Target, a NIPSNAP domain-containing protein from Mycobacterium grossiae: MLELRIYTLVSTPAMSTYTNEFWPRHAESLLAFGIVVRGVWADVGTDARRVLAIVEYPPDEDPGEVADRYRRSPAFASDHAHFDASLIASTETRRVDSVLDRPAQRAGRYSR

Starting minibinder: LEELKALAKENYGYTPEELEEMLEEWFEAMAEAEGIEEPTEEEEKEILEKVYKLAYIYLKNKNFM

In silico complex, binder last:
């Protein structure tokens, strides 16, 4: 099951810290729980404050239960030890399906 | 602490004991992440503040991850 997550940070510096410092560690922790981070994208521009992520939950588990297991774990606390979660002004989530997906970048992006 | 217990019960169905166990594990994980084995009283207060802050954000927002 794929889920789109939209984060709005309180400021552009907060967004930069979130993407550069938090997300690499977060993605590793999530993988240990079977949650695959398919991609993370940061908004661009002078007032950019949004980060988009697509995560894939394990097919044989309830996504809510998997996420709850991570959130109750020491890994969740460790991931947030170096990032102030109050800098996240809002979080939105939506279930999505893959329509067209290119899981890896290739040389010559113009061909199959 | 009492607000956290209410949120935990209301939003996640946690008992006070389950919440306290989670917070203790979070405290230890955050201390370890900072490389602190024997926190001073001041360090302990700082870590606890982070733990309670994170717990409030988590327990109030079911989408937070």
């Amino acid at each position: 099951m794929l889920e789109l997550r939209i984060y709005t940070l309180v400021s552009t510096p907060a967004m930069s810290t979130y993407t550069n410092e938090f997300w690499p560690r977060h993605a590793e922790s999530l993988l240990a729980f079977g949650i695959v981070v398919r991609g993370v994208w940061a908004d661009v521009g002078t007032d950019a404050r949004r980060v988009l992520a697509i995560v894939e939950y394990p097919p044989d588990e309830d996504p809510g239960e998997v996420a709850d297991r991570y959130r109750r774990s020491p890994a969740f606390a460790s991931d947030h030890a170096h990032f102030d979660a109050s800098l996240i002004a809002s979080t939105e989530t939506r279930r999505v399906d893959s329509v067209l997906d290119r899981p890896a970048q290739r040389a010559g992006r113009y061909s199959r | 602490l009492e607000e956290l217990k209410a949120l935990a019960k209301e939003n996640y169905g946690y008992t006070p004991e389950e919440l306290e166990e989670m917070l203790e594990e979070w405290f230890e994980a955050m201390a370890e992440a900072e490389g602190i084995e024997e926190p001073t009283e001041e360090e302990e207060k700082e870590i606890l503040e982070k733990v309670y802050k994170l717990a409030y954000i988590y327990l109030k927002n079911k989408n937070f991850m």

All structures and binding outcomes described here are computational predictions, not measurements.

## Variant 1

E34N shortens a glutamate in binder helix 2 that grazes target A81 and H82. Predicted affinity turns out essentially unchanged, so the starting design remains the baseline. N34 only brushes H82, suggesting that this edge position contributes little.

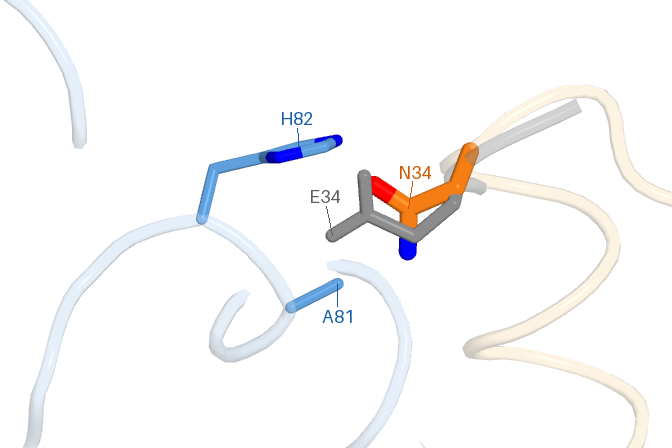
E34N near target A81 and H82, with the old side chain gray, the new one orange and target residues blue. Only one of the repeated predictions is pictured each time, with dashes for its possible hydrogen bonds; a bond that most other predictions lack is treated as absent in the text.

## Variant 2

E25L and E34Q replace helix 2 glutamates that graze the target, at P74 and at A81 and H82 respectively. K53R replaces a helix 3 lysine that forms a salt bridge with target D84 and a hydrogen bond with S86. Together they leave predicted binding about level and are not retained. L25 and Q34 make no lasting contact, while R53, still positively charged, preserves both interactions.

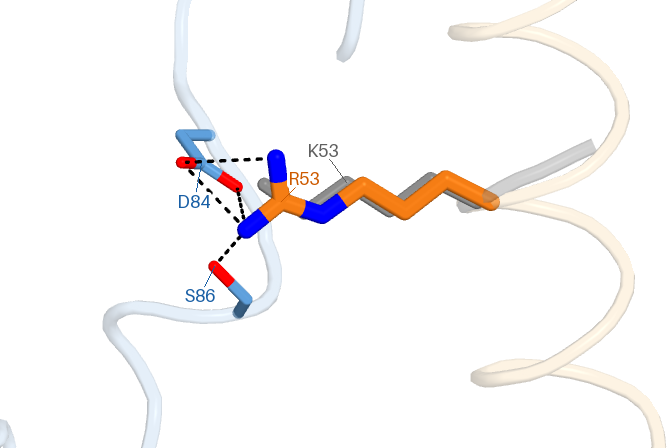
K53R beside target D84 and S86.

## Variant 3

M65Q changes the binder's terminal methionine, which rests against target R5, L30, A67 and Y70. Predicted binding is comparable to the baseline, which stands. Q65 keeps contact with R5 and Y70 and hydrogen-bonds to R5, perhaps offsetting the lost hydrophobic packing.

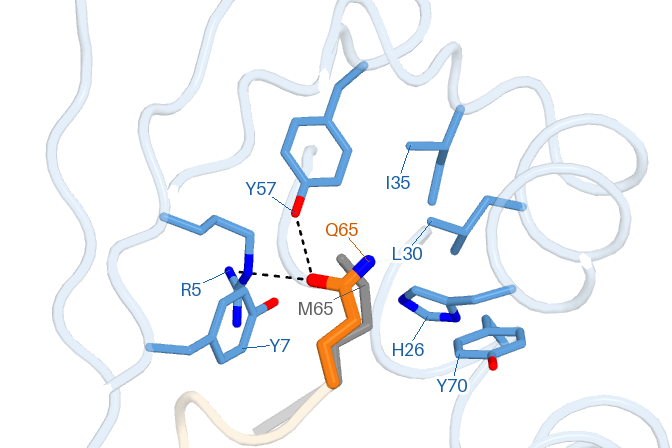
M65Q among target residues including R5, L30 and Y70.

## Variant 4

A29K replaces a helix 2 alanine lying against target P74. The predicted effect is detrimental, and A29 stays. The variant cannot be placed reliably on the target, so its contacts are unknown. A long, charged side chain may not fit where the helices approach closely.

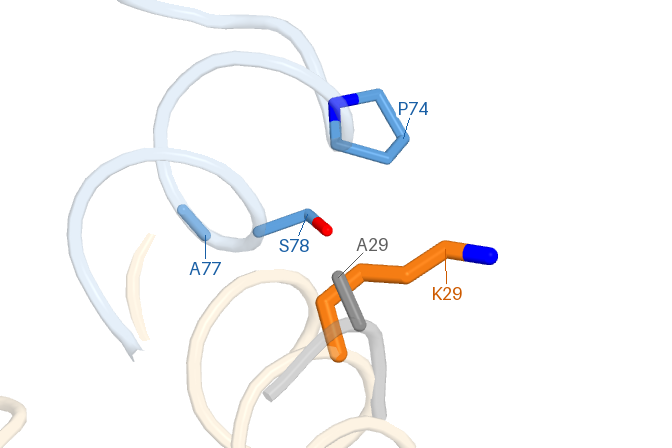
A29K near target P74, A77 and S78.

## Variant 5

K53E reverses the charge of the lysine paired with target D84 and S86. Predicted affinity is maintained, and the baseline is kept. E53 loses both interactions and sits near the like-charged D84, so the salt bridge appears dispensable.

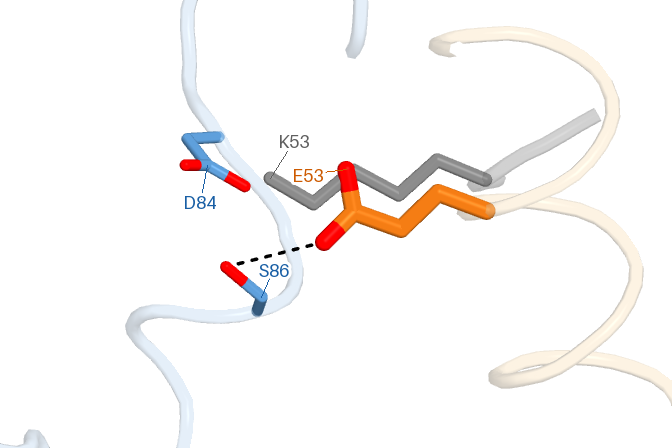
K53E beside target D84 and S86.

## Variant 6

E25G removes the side chain grazing target P74. Y58M replaces a helix 3 tyrosine that hydrogen-bonds to target D68 and leans on R71. F64L shrinks a tail residue that contacts target F76, H80, A85 and I88, with a backbone hydrogen bond to R71. Predicted affinity turns out higher, and all three enter the baseline.

G25 still skims P74. M58 gives up the D68 bond but lies against R71 and F76, while L64 keeps only the backbone bond. Binder Y12 and N63 gain contacts with target R71 and T91, respectively. Flexible methionine may suit the surface around F76, although no substitution can be credited individually.

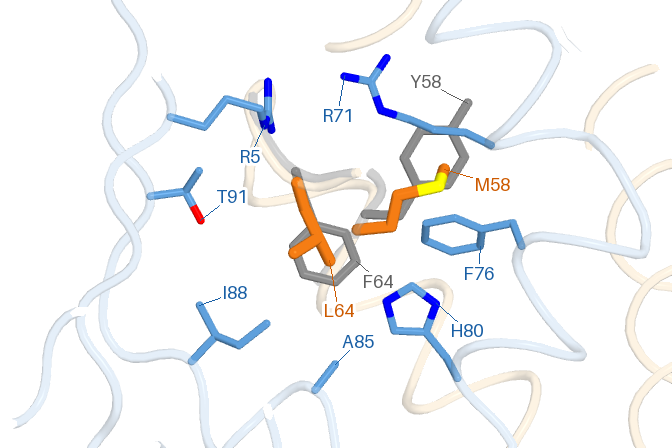
F64L and Y58M among target residues including R71, F76, H80 and I88.

## Variant 7

A29G removes the methyl group resting on target P74. This pushes predicted binding upward, and G29 is carried forward. It lightly touches target P74 and S78, and binder A33 now settles against S78. Together with the lysine result, this suggests that minimal bulk lets the helices sit closer, outweighing glycine's usual cost to helix stability.

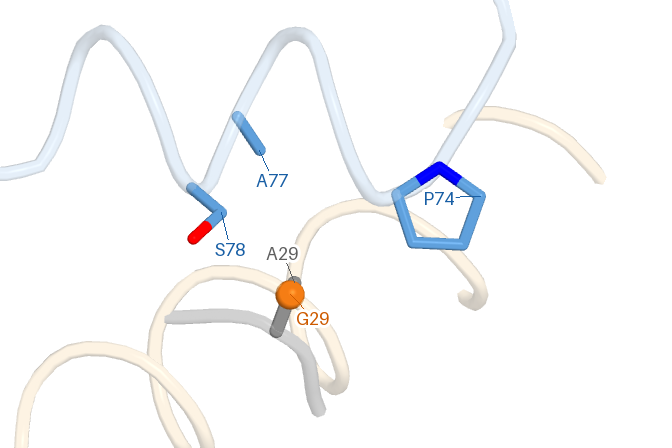
A29G near target P74, A77 and S78.

## Variant 8

K5Y changes a helix 1 lysine with no persistent target contact. Predicted binding improves relative to the baseline, and Y5 is retained. The tyrosine also stays clear of the target, so contacts do not explain the gain.

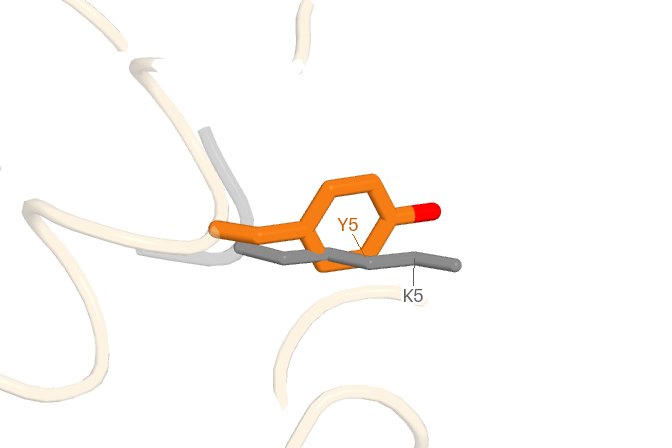
K5Y, with no target residue close enough to be drawn.

## Variant 9

Y12A truncates a helix 1 tyrosine resting on target R71. In helix 3, L54F enlarges a leucine against target F76, A77 and H80, and M58Y restores tyrosine beside R71 and F76. The predicted effect is unfavorable, and none is kept.

A12 loses its contact, while F54 and Y58 keep the same partners. Binder L64 reaches target F76, but binder Y14 stops packing on target D68, N63 leaves target T93, and W26 loses its hydrogen bond to the target S73 backbone. The larger rings may displace neighboring contacts, though the truncation could also be responsible.

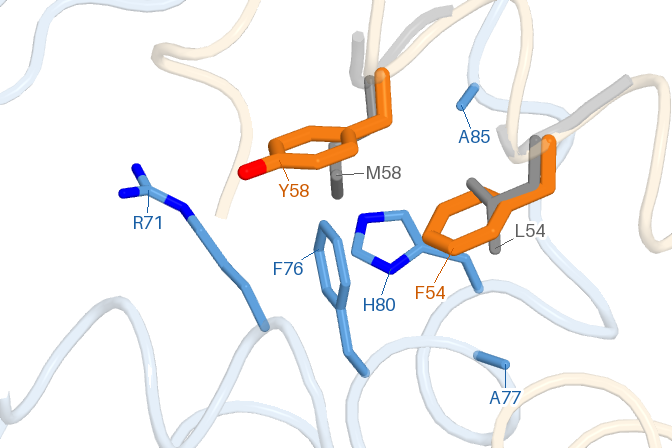
L54F and M58Y near target R71, F76, A77 and H80.

## Variant 10

L64F restores phenylalanine where leucine provides only a backbone hydrogen bond to target R71. Predicted affinity holds steady, and L64 stays. F64 keeps that bond and regains target F76, H80, A85 and I88, while binder N63 loses target T91. The extra packing brings no evident benefit, which also suggests that F64L did not drive the gain in variant 6.

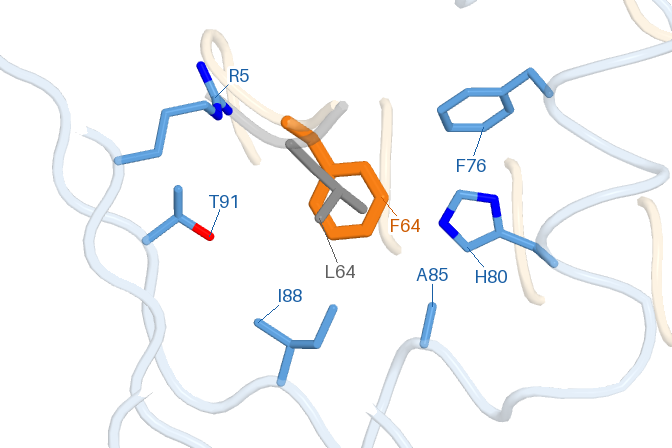
L64F among target residues including F76, H80, A85 and I88.

## Variant 11

L54P replaces the leucine against target F76, A77 and H80. N63D alters a tail residue that contacts target T91 and T93 and bonds through its backbone to R5. L64F accompanies them, at the residue bonded to target R71. Predicted affinity turns out much lower, and the baseline stands.

No reliable bound arrangement emerges. Since L64F alone is neutral, likelier causes are proline disrupting helix 3, the new charge at position 63, or both.

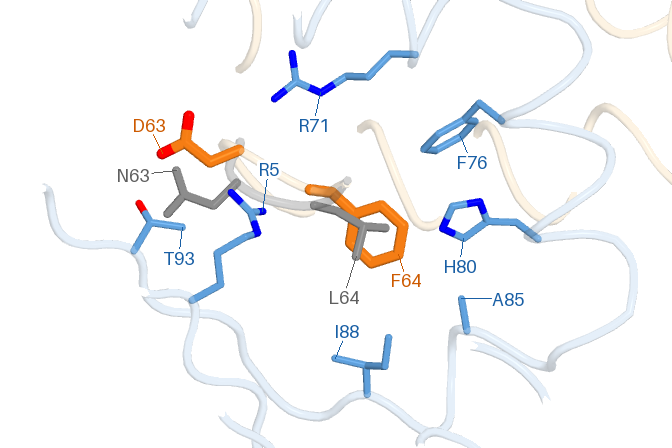
L64F and N63D near target residues including R5, R71, F76 and T93.

## Variant 12

E18S shortens a helix 2 glutamate that brushes target R72. Predicted binding barely moves, and E18 stays. S18 makes no steady contact, implying that the glutamate adds little despite its complementary charge.

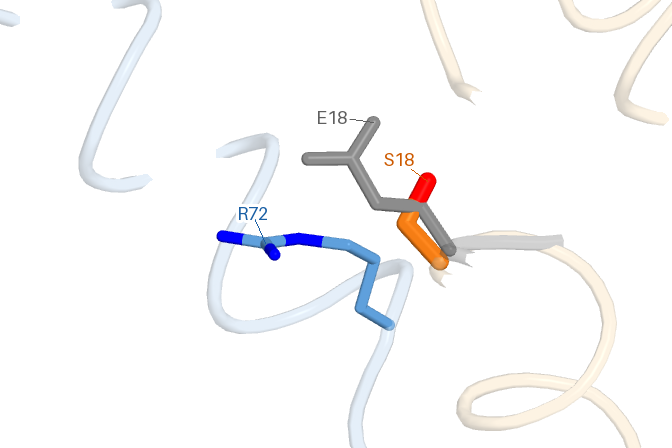
E18S near target R72.

## Variant 13

Y14N replaces a binder loop tyrosine that hydrogen-bonds to target D68 and lies against D68 and R72. Predicted binding weakens relative to the baseline, so Y14 remains. N14 makes no lasting contact, and binder Y12 loses target R71. New contacts from binder K50, N61 and L64 to target A81, T91 and F76, respectively, do not compensate. Asparagine probably lacks the reach and broad surface of the tyrosine ring.

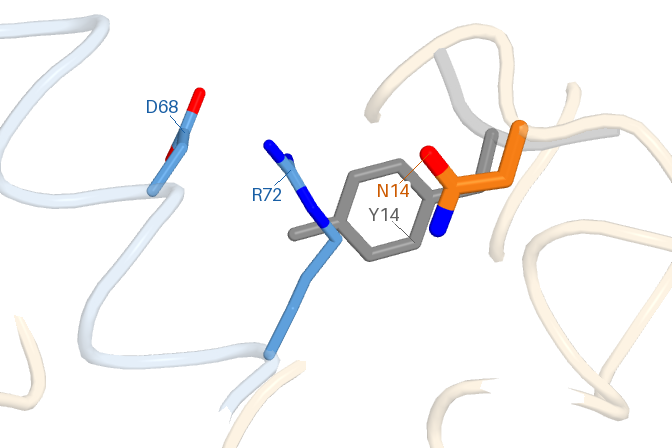
Y14N beside target D68 and R72.

## Variant 14

E18Y and M22F introduce aromatic rings at helix 2 positions that respectively graze and rest on target R72. K50Q changes a helix 3 lysine skimming target A81. The predicted effect is strongly detrimental, and all three are discarded.

Both rings lie against R72, Y18 hydrogen-bonds to it, and Q50 still skims A81. Binder L64 gains target F76, but binder Y14 loses its bond and packing with target D68, and Y12 leaves target R71. Crowding around R72 may dislodge Y14, consistent with the cost of replacing that tyrosine.

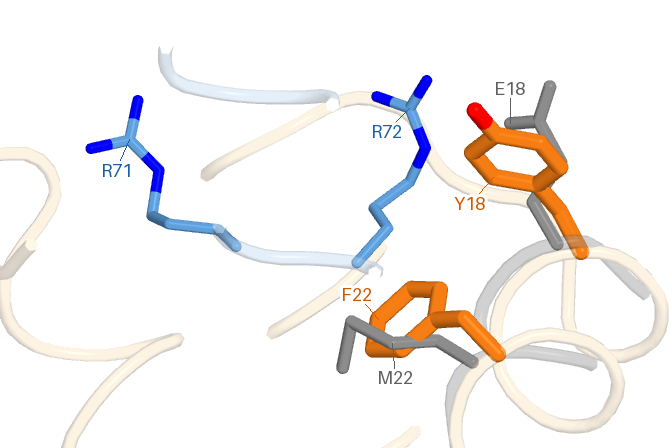
M22F and E18Y near target R71 and R72.

## Variant 15

K9R changes a helix 1 lysine away from the interface, Y12M replaces the tyrosine on target R71, and K62P replaces a tail lysine grazing R71. Predicted affinity improves, and all three join the baseline.

R9 makes no steady contact, M12 lightly touches target D68 and R71, and the P62 backbone hydrogen-bonds to R71. Binder L64 gains target F76, while N63 loses target T93. Proline may hold the tail in a suitable shape, but its contribution is not isolated.

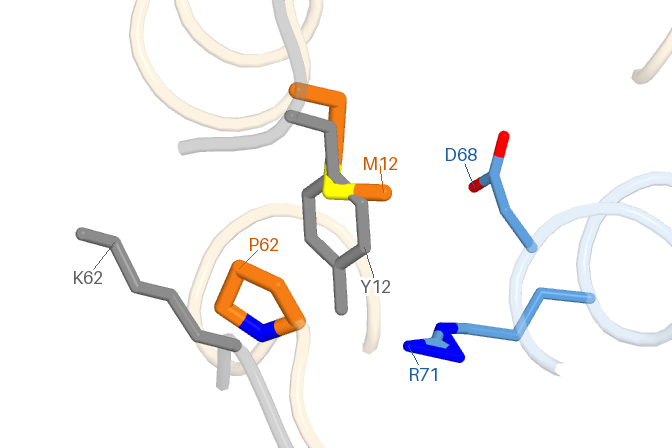
Y12M and K62P near target D68 and R71.

## Variant 16

G25E and G29A restore side chains to the glycines skimming target P74, and L64F enlarges the leucine on target F76. Together they push predicted binding sharply downward, and the baseline is kept.

E25 grazes target R72 and P74, A29 presses on P74, and F64 recovers its earlier contacts. Binder K53 and N63 regain target S86 and T93, but binder A33, L54 and N63 lose target S78, A77 and T91, respectively. Added bulk probably holds helix 2 away from the target, in line with variant 7.

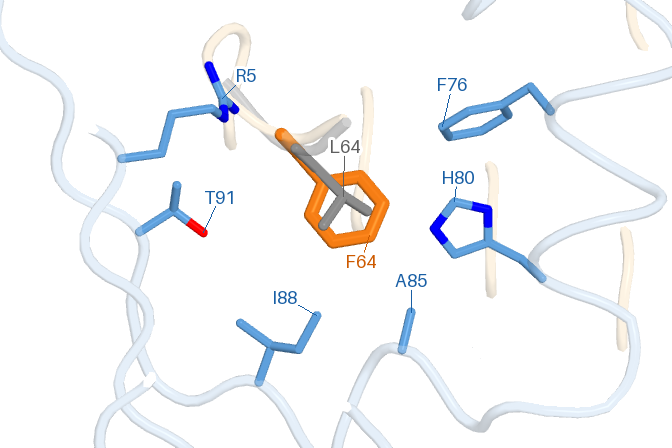
L64F among target residues including F76, H80, A85 and I88.

## Variant 17

M12L changes the methionine brushing target D68 and R71, G25A adds a methyl group beside target P74, and L54M replaces the leucine on target F76, A77 and H80. Predicted binding is weaker than the baseline, and none is retained.

L12 packs against R71, A25 against P74, and M54 keeps the leucine's partners. Binder E18 gains target R72, and L64 moves from target F76 to I88. Binder W26 loses its bond to the target S73 backbone, possibly because A25 shifts helix 2, although the three effects cannot be separated.

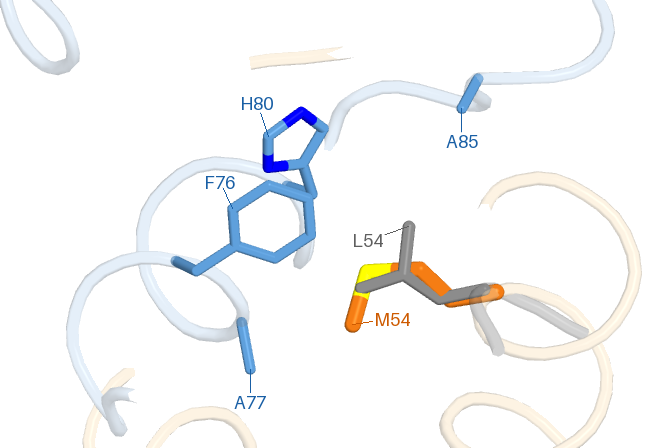
L54M near target F76, A77, H80 and A85.

## Final design and target preferences

The best design is variant 15, which carries K5Y, K9R, Y12M, E25G, A29G, Y58M, K62P and F64L. Its predicted binding is far better than that of the starting design, and its interface is modelled with confidence.

Final sequence: LEELYALARENMGYTPEELEEMLEGWFEGMAEAEGIEEPTEEEEKEILEKVYKLAYIMLKNPNLM

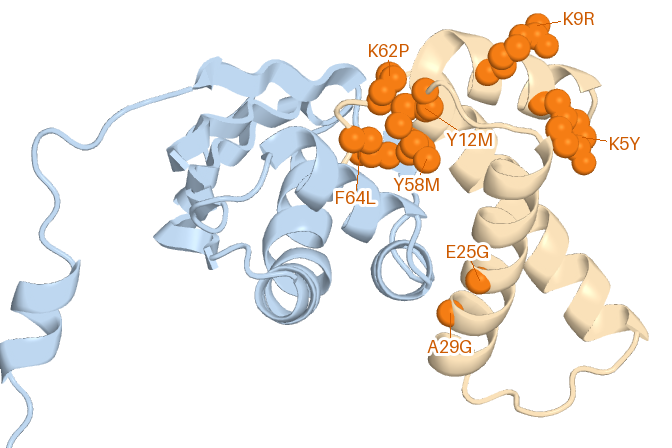
The final complex, with the target pale blue, the binder pale orange and side chains that differ from the start as orange spheres.

The predictions favor a binder that fits closely along target residues D68 to S86. Binder W26, M30, L54, I57 and M58 supply hydrophobic side chains around target F76, A77, A81 and A85, with W26 also bonding to the target backbone at R71 and S73. Tyrosine at binder position 14 bridges target D68 and R72, with M22 alongside. Opposite target P74, glycine is favored at position 29 and, less certainly, at 25. The binder tail, P62 to M65, makes backbone hydrogen bonds to target R71 and R5, and accepts leucine or phenylalanine at 64 and methionine or glutamine at 65. The charges at binder positions 18, 34 and 53 appear optional.

The predictions disfavor bulk at binder position 29 and the loss of Y14. Paired aromatic rings at 18 and 22, replacements for L54, especially proline, and aspartate at 63 also appear risky, though each is tested only alongside other substitutions. Added contacts are not enough by themselves, since several variants with weaker predicted binding gain some while losing those of Y14, W26 or A33.